# Fitting a minibinder to the sheet edge of an acetyltransferase

The exposed edge of a β-sheet offers backbone hydrogen bonds, but water can supply those too. A binder has to pair with that edge while also covering the greasy side chains beside it and accommodating the charges around them. This site, on an acetyltransferase from Eubacteriales, posed all three problems for a 68-residue minibinder.

Target sequence: MSSKNKTQEVISTFICSRDKDIEHFLKEKAIEFKKVSKSRTYFIVDEEALELGDFNILAYFSLAIQVLKVPIEISNRKTKHLDGLFSKRDGEKITEFPVFLIGQLAKNDTYAKLITGKEILEYAISTIYKAHEKIGGRIVLVECADKKSLVDFYQSNEFEVIRQDEDKLIQLIRMIH

Starting binder: MFAFLARRRRRRDDDDDDDRDDRRNFRYFLIIELDEDNIDEILEVAQELLKRLKRDFDDGDDDVEFRV

Predicted structure:
Amino acid sequence: MSSKNKTQEVISTFICSRDKDIEHFLKEKAIEFKKVSKSRTYFIVDEEALELGDFNILAYFSLAIQVLKVPIEISNRKTKHLDGLFSKRDGEKITEFPVFLIGQLAKNDTYAKLITGKEILEYAISTIYKAHEKIGGRIVLVECADKKSLVDFYQSNEFEVIRQDEDKLIQLIRMIH
Amino acid sequence: MFAFLARRRRRRDDDDDDDRDDRRNFRYFLIIELDEDNIDEILEVAQELLKRLKRDFDDGDDDVEFRV
Repeated sequence: MSSKNKTQEVISTFICSRDKDIEHFLKEKAIEFKKVSKSRTYFIVDEEALELGDFNILAYFSLAIQVLKVPIEISNRKTKHLDGLFSKRDGEKITEFPVFLIGQLAKNDTYAKLITGKEILEYAISTIYKAHEKIGGRIVLVECADKKSLVDFYQSNEFEVIRQDEDKLIQLIRMIH
Repeated sequence: MFAFLARRRRRRDDDDDDDRDDRRNFRYFLIIELDEDNIDEILEVAQELLKRLKRDFDDGDDDVEFRV
């Protein structure tokens, strides 16, 4: 019999002291979001430890679908690129696009030296590609605080800023080819 | 179960021994969807699961599903 106690025990070992909202989502929300199909959460687990019977969570990420609203002033060419075919619908510019959201992306402080943020991001992207292969989808979205290190991280990984409203999270996108 | 195996080429500092086997050129990670009761199942079948996933990697080099 699978045990909810083991799952909760494993979840409780995840530490992200920099961001308690990340710990809170994993510990309090991730399973419920799965139950109502709001998102899916994935562990990245050390293979060598698992062979020894240890379930060591190196990192986790959460994926969802979402609608991205973009500023009306982006070019028609950019709009067509985001849509794939059109810049306008019924004579009006398209400003909303379906996206794959990476809603959470975090390293476990306990194992910080075993995996990099770039690797976690690429595994999240790879998981999105598996969905993309079944249902399509052209855009990956992340949202981050207005911190240079975070923005630089995503920009060095093929993301570009698409929206930056004052006092809100920065939205960055990466196209799926 | 929603799981897949990912691999990364070992960084040159990860191992001071020359690799005698092509499989030792890689470090492996398992990406597993969280569910409320799947951890015990994974632990119970981990060796067999990993063997199958690694074999599928080797049989489908052109179809490897992960990037580094």

Every structure and outcome here came from computation, and none from experiment.

In the starting model, the binder's second strand paired with the target's backbone from T41 to E47, flanked by the binder's helix and its first and third strands. A script chose the substitutions, and each mutant was compared with the running best.

## 1. D18S, N38K and D63E

For D18S, N38K and D63E, the predicted effect on binding was favorable. On the binder's third strand, D63 had made no lasting contact, whereas the longer glutamate formed a hydrogen bond with target S126 and a salt bridge with target K130. The two loop substitutions made no persistent contacts, so extra reach at 63 was the likeliest, though unisolated, cause. This mutant became the running best.

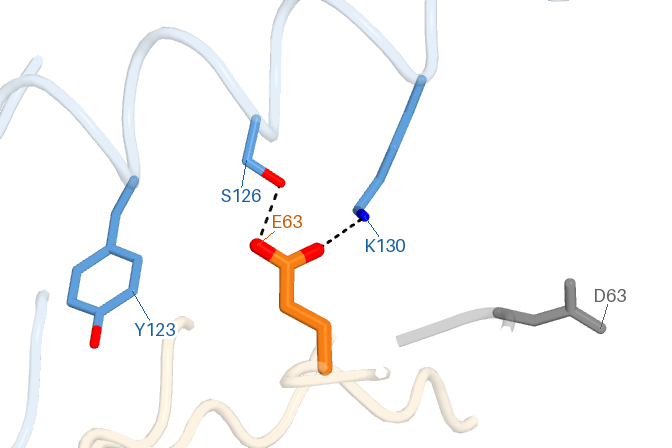
D63E near target Y123, S126 and K130, with the old binder laid onto the new pose, the old side chain gray, the new one orange and target residues blue. Dashes in these pictures mark polar contacts in a single prediction; the text counts only contacts that most of the models share.

## 2. A6R and D16S

A6R and D16S were evaluated together, and the computed call was unfavorable. On the first strand, arginine lay against target Y123, as alanine had, without finding a polar partner. Loop position 16 stayed off the target. Binder L50 and E65 lost some packing, but nothing clearly explained the decline.

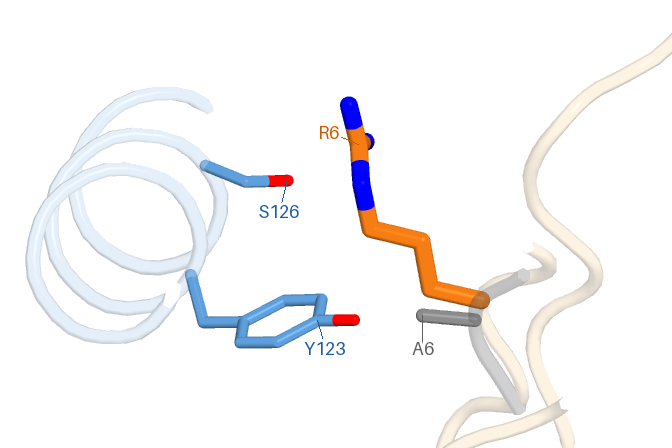
A6R beside target Y123 and S126.

## 3. I32F and I42V

Checked in silico, I32F with I42V looked like a wash. On the pairing strand, phenylalanine kept isoleucine's backbone bond and its contacts with target V45 and F55, and added packing against target F43. In the helix, V42 picked up target F55. These gains may have been offset by losses at target T7, and the running best stayed.

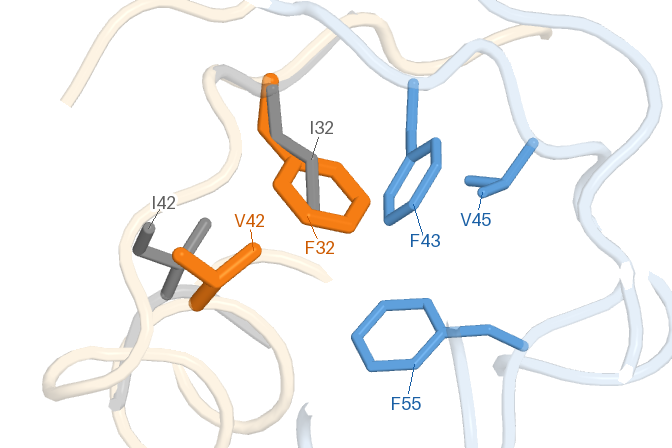
I32F and I42V with target F43, V45 and F55.

## 4. R10K and E33D

R10K and E33D were strongly unfavorable for predicted binding. Both preserved charge, but lysine at loop position 10 lost arginine's salt bridge to target E48. On the pairing strand, D33 still bridged to target K34 and R40 but no longer packed against K34. Shorter reach may have mattered at either position.

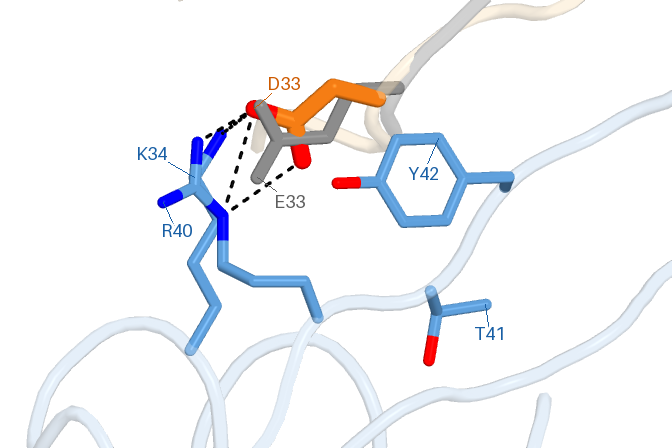
E33D among target K34, R40, T41 and Y42.

## 5. R11L and D35R

The modelled call on R11L and D35R was neutral. Loop position 11 held no lasting contact before or after. In the loop following the pairing strand, R35 kept a backbone hydrogen bond to target T7 but replaced a salt bridge to target K34 with a like-charge encounter. That bridge appeared dispensable, perhaps because water weakens exposed charge pairs, though the running best retained it.

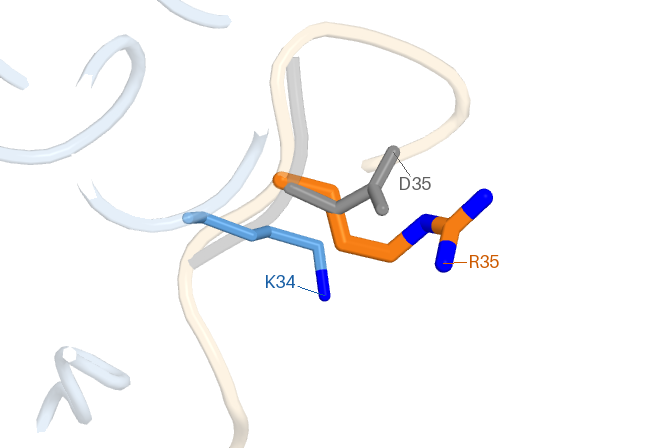
D35R next to target K34.

## 6. R8M and L43V

R8M with L43V looked like a downgrade in silico. On the first strand, methionine still rested against target E119 but could not form arginine's salt bridge. In the helix, the smaller V43 kept target F55 and lost target L50. Either loss could have been responsible.

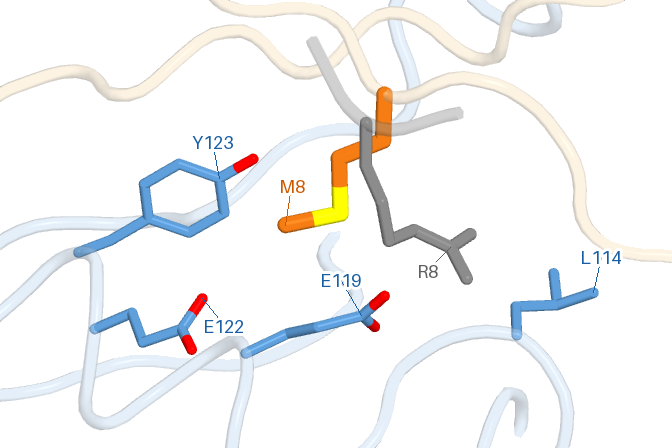
R8M near target L114, E119, E122 and Y123.

## 7. A6R and I32F

A6R and I32F came out favorable for predicted binding. F32 again added target F43 to its hydrophobic neighbors, while R6 stayed against target Y123. Binder R8 gained a salt bridge to target E122, and binder L30 reached target L50.

Each substitution had appeared earlier without a gain, so their former partners may have masked a benefit, or the two may have worked best together. Both entered the running best.

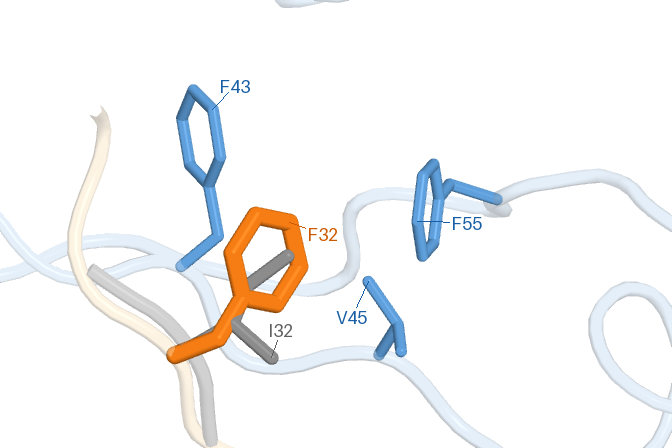
I32F against target F43, V45 and F55.

## 8. I31V and D40V

I31V and D40V were evaluated next, and the prediction was favorable. On the pairing strand, valine gave up target I44 but kept the aromatic cluster of target Y42, F61 and Y123. In the helix, D40 had only grazed target S3 and K6, whereas V40 settled against both.

On the first strand, binder F2 reached target K130, F4 reached target Y123, and R6 hydrogen-bonded to target S126. Trimming position 31 may have let that strand sit closer, although the substitutions were not separated. Both were carried into the running best.

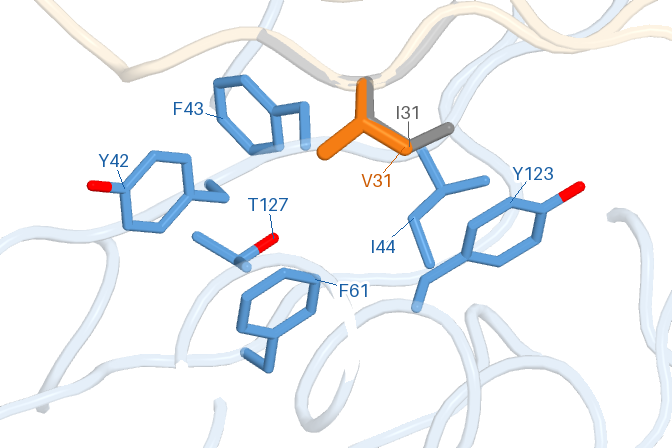
I31V surrounded by target Y42, F43, I44, F61, Y123 and T127.

## 9. Y28R, F29L and I39L

In silico, Y28R, F29L and I39L looked like a large downgrade. On the pairing strand, R28 gained a salt bridge to target E47, while L29 traded target D46 and L58 for I44 and I115. At the start of the helix, I39 had touched target S3, K6, T7, V10 and F55, and leucine exchanged all of these for target F43. The new charge pair apparently could not offset the disturbed packing.

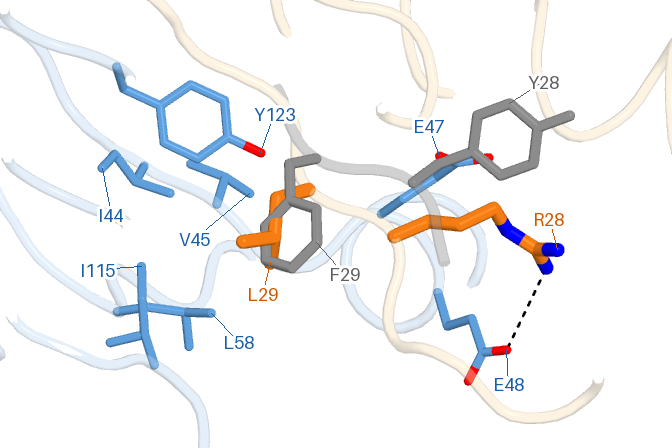
F29L and Y28R with target I44, V45, E47, E48, L58, I115 and Y123.

## 10. F29S, F32A and E65V

F29S, F32A and E65V were strongly unfavorable in the model. S29 kept only target Y123. A32 retained its backbone bond but lost side-chain contact with target F43, V45 and F55, and V65, on the third strand, let go of target K130. The result suggested that strand pairing needed side-chain support, though the blame could not be divided.

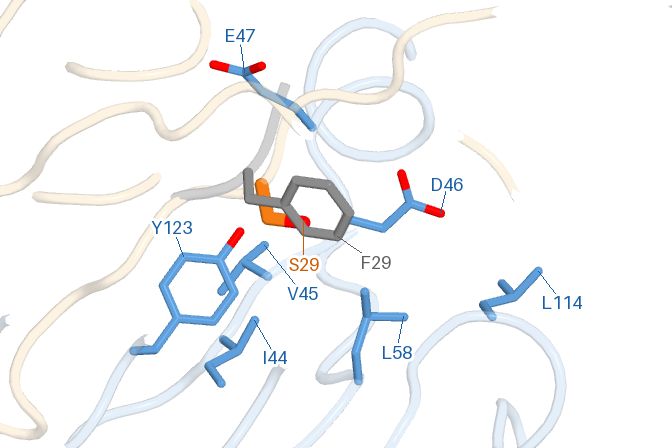
F29S near target I44, V45, D46, E47, L58, L114 and Y123.

## 11. Y28F and I39L

The computed call on Y28F and I39L was unfavorable. Without tyrosine's hydroxyl, F28 still paired with and leaned on target E47 but lost an additional hydrogen bond involving the backbone. L39 again left the target's N-terminal helix for target F43. Leucine branches farther from the backbone than isoleucine, which may have suited this spot less well.

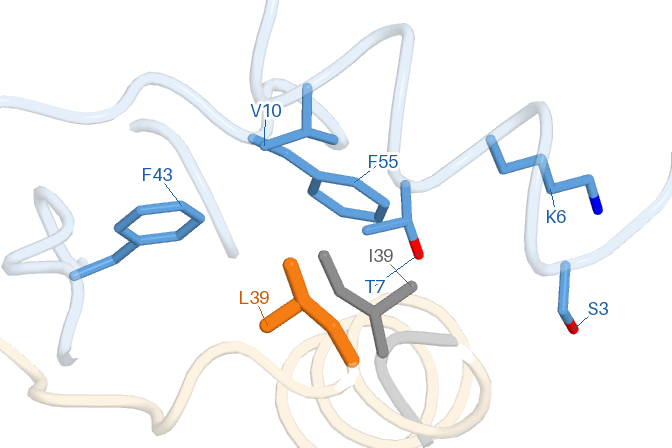
I39L with target S3, K6, T7, V10, F43 and F55.

## 12. D17P and D56M

Checked in silico, D17P with D56M looked like a major downgrade. Neither the loop position nor the helix position contacted the target, before or after. Binder R6 lost its hydrogen bond to target S126, and binder R8 its bridge to target E122. Proline restricts the backbone, so an indirect effect was plausible, but local contacts offered no explanation.

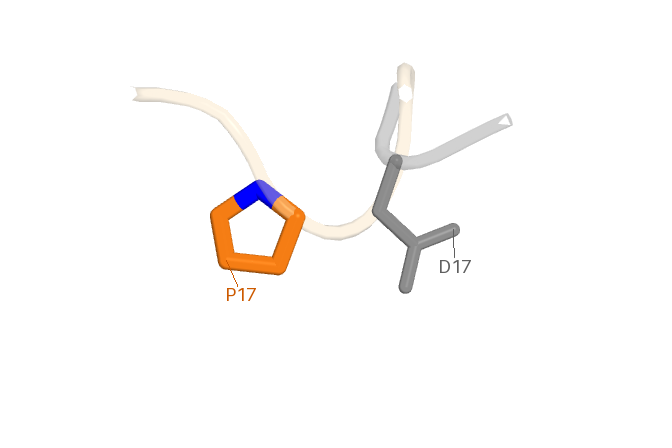
D17P, with the old binder laid onto the new pose and no target residue close enough to draw.

## 13. D17P and I39L

D17P and I39L were unfavorable for predicted binding. P17 remained away from the target. This time L39 kept target K6, T7, V10 and F55, losing only its packing and backbone hydrogen bond at target S3. Leucine could therefore occupy the site, and the decline might have come from either substitution.

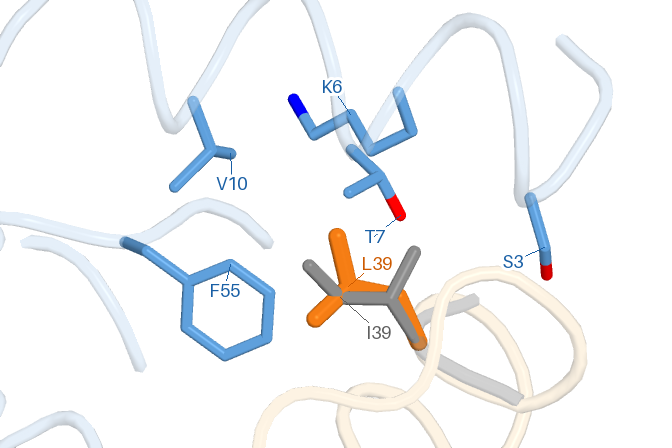
I39L beside target S3, K6, T7, V10 and F55.

## 14. R6V, R20D and L34I

R6V, R20D and L34I were evaluated together, and the prediction was neutral. V6 kept target Y123, shedding both the hydrogen bond to target S126 and a like-charge approach to target K130, changes that may have cancelled. Just past the pairing strand, I34 held target T41 and F43 but lost target I11 and I31. Loop position 20 stayed clear of the interface. None was carried forward.

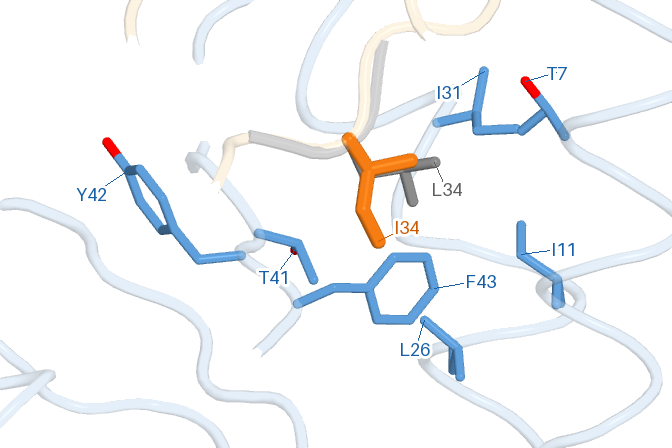
L34I among target T7, I11, L26, I31, T41, Y42 and F43.

## 15. F32M, D35E and I39V

F32M, D35E and I39V looked like a steep downgrade in silico. M32 kept its backbone bond but packed only against target F55, and V39 retained only target T7 and F55. E35 preserved the salt bridge to target K34. Since position 35 had tolerated a charge reversal, thinner hydrophobic packing was the likelier cause.

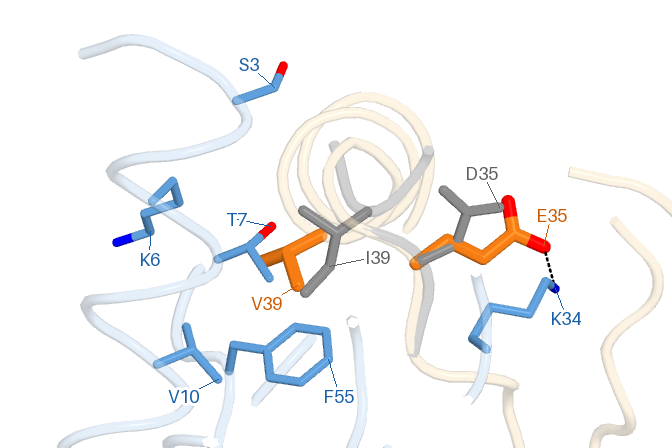
I39V and D35E with target S3, K6, T7, V10, K34 and F55.

## 16. Y28H, D35W and K38I

Y28H, D35W and K38I were predicted to be strongly unfavorable, and the model could not place the binder with confidence. Previously, Y28 had paired with target E47, D35 had bridged to target K34, and K38 had brushed target S3. Without a reliable structure, no particular contact could be blamed.

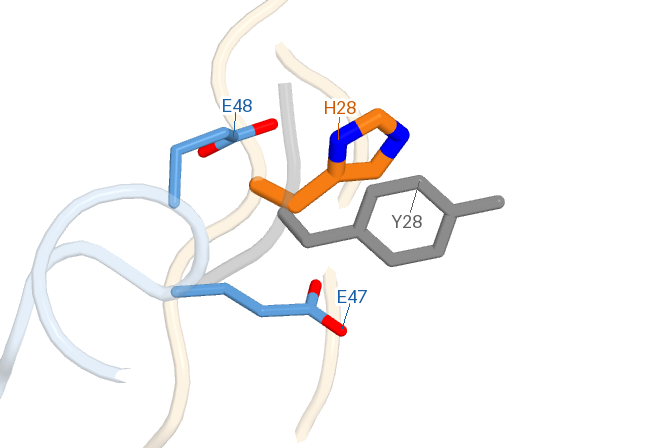
Y28H near target E47 and E48.

## 17. D17P and Y28F

The computed call on D17P and Y28F was strongly unfavorable. F28 again lost the extra hydrogen bond to target E47, P17 made no contact, and binder R6 and R8 lost their polar links to target S126 and E122. With P17 common to both, this mutant fell further than mutant 13, hinting that Y28F cost more than I39L in that background.

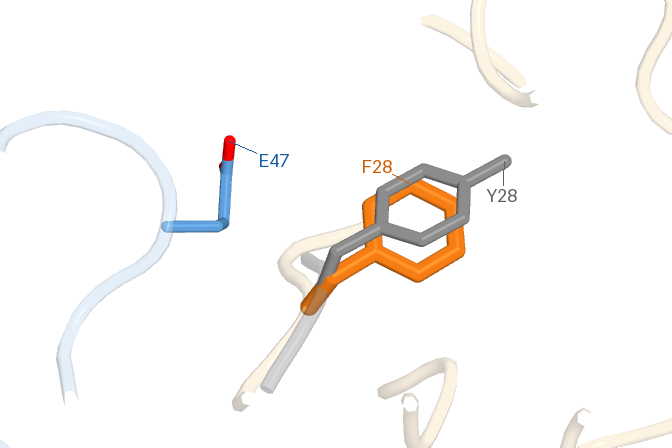
Y28F against target E47.

## 18. L5V, V31A and I39V

In silico, L5V, V31A and I39V looked like a large downgrade. First-strand position 5 lost a marginal contact with target L50. A31 kept target Y123 but no longer reached target Y42 or F61, while V39 held only target K6 and a backbone bond to target S3. Valine had sufficed at 31, but alanine probably left the aromatic cluster underfilled.

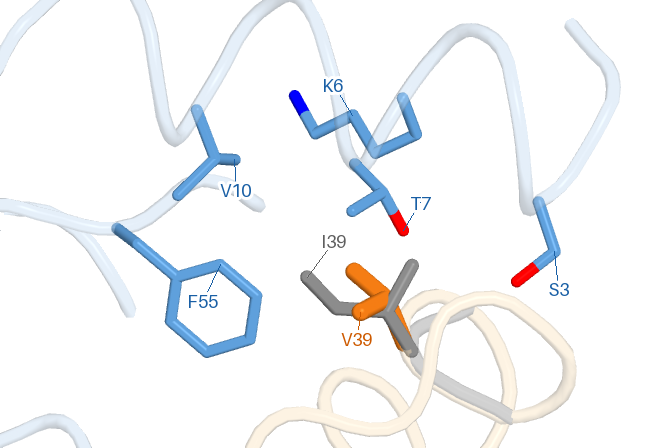
I39V near target S3, K6, T7, V10 and F55.

## What the predictions favor

Mutant 8 was the overall best, carrying A6R, D18S, I31V, I32F, N38K, D40V and D63E. Its predicted binding was far better than the starting design's, and its interface was modelled with confidence.

Final binder: MFAFLRRRRRRRDDDDDSDRDDRRNFRYFLVFELDEDKIVEILEVAQELLKRLKRDFDDGDDEVEFRV

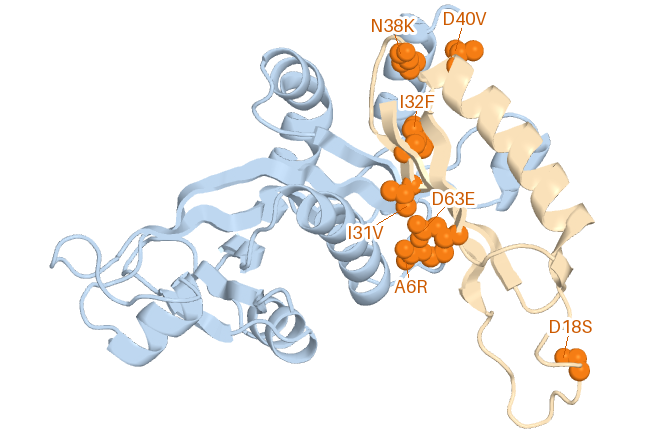
The final complex, with the target pale blue, the binder pale orange and side chains that differ from the start as orange spheres.

Because substitutions always came in groups, preferences at single positions remained inferences. The predictions favored a strand paired with target T41 to E47 and supported by well-fitted side chains: tyrosine at binder 28 against target E47, phenylalanine at 29 against target L58 and Y123, valine at 31 in the aromatic cluster, and phenylalanine at 32 over target F43, V45 and F55. In the binder's helix, they favored I39 and V40 against the target's N-terminal helix, and L43 over target F55.

Around that core, they favored long charged side chains: binder R8 and R10 toward the target's glutamates, E33 toward target K34 and R40, and E63 and E65 toward target K130. Binder positions 6, 11, 20, 34 and 35 appeared more forgiving. The changes to avoid, by these predictions, were shrinking binder 29 or 32, cutting 31 to alanine, replacing Y28 or I39 even with close relatives, and putting proline at 17.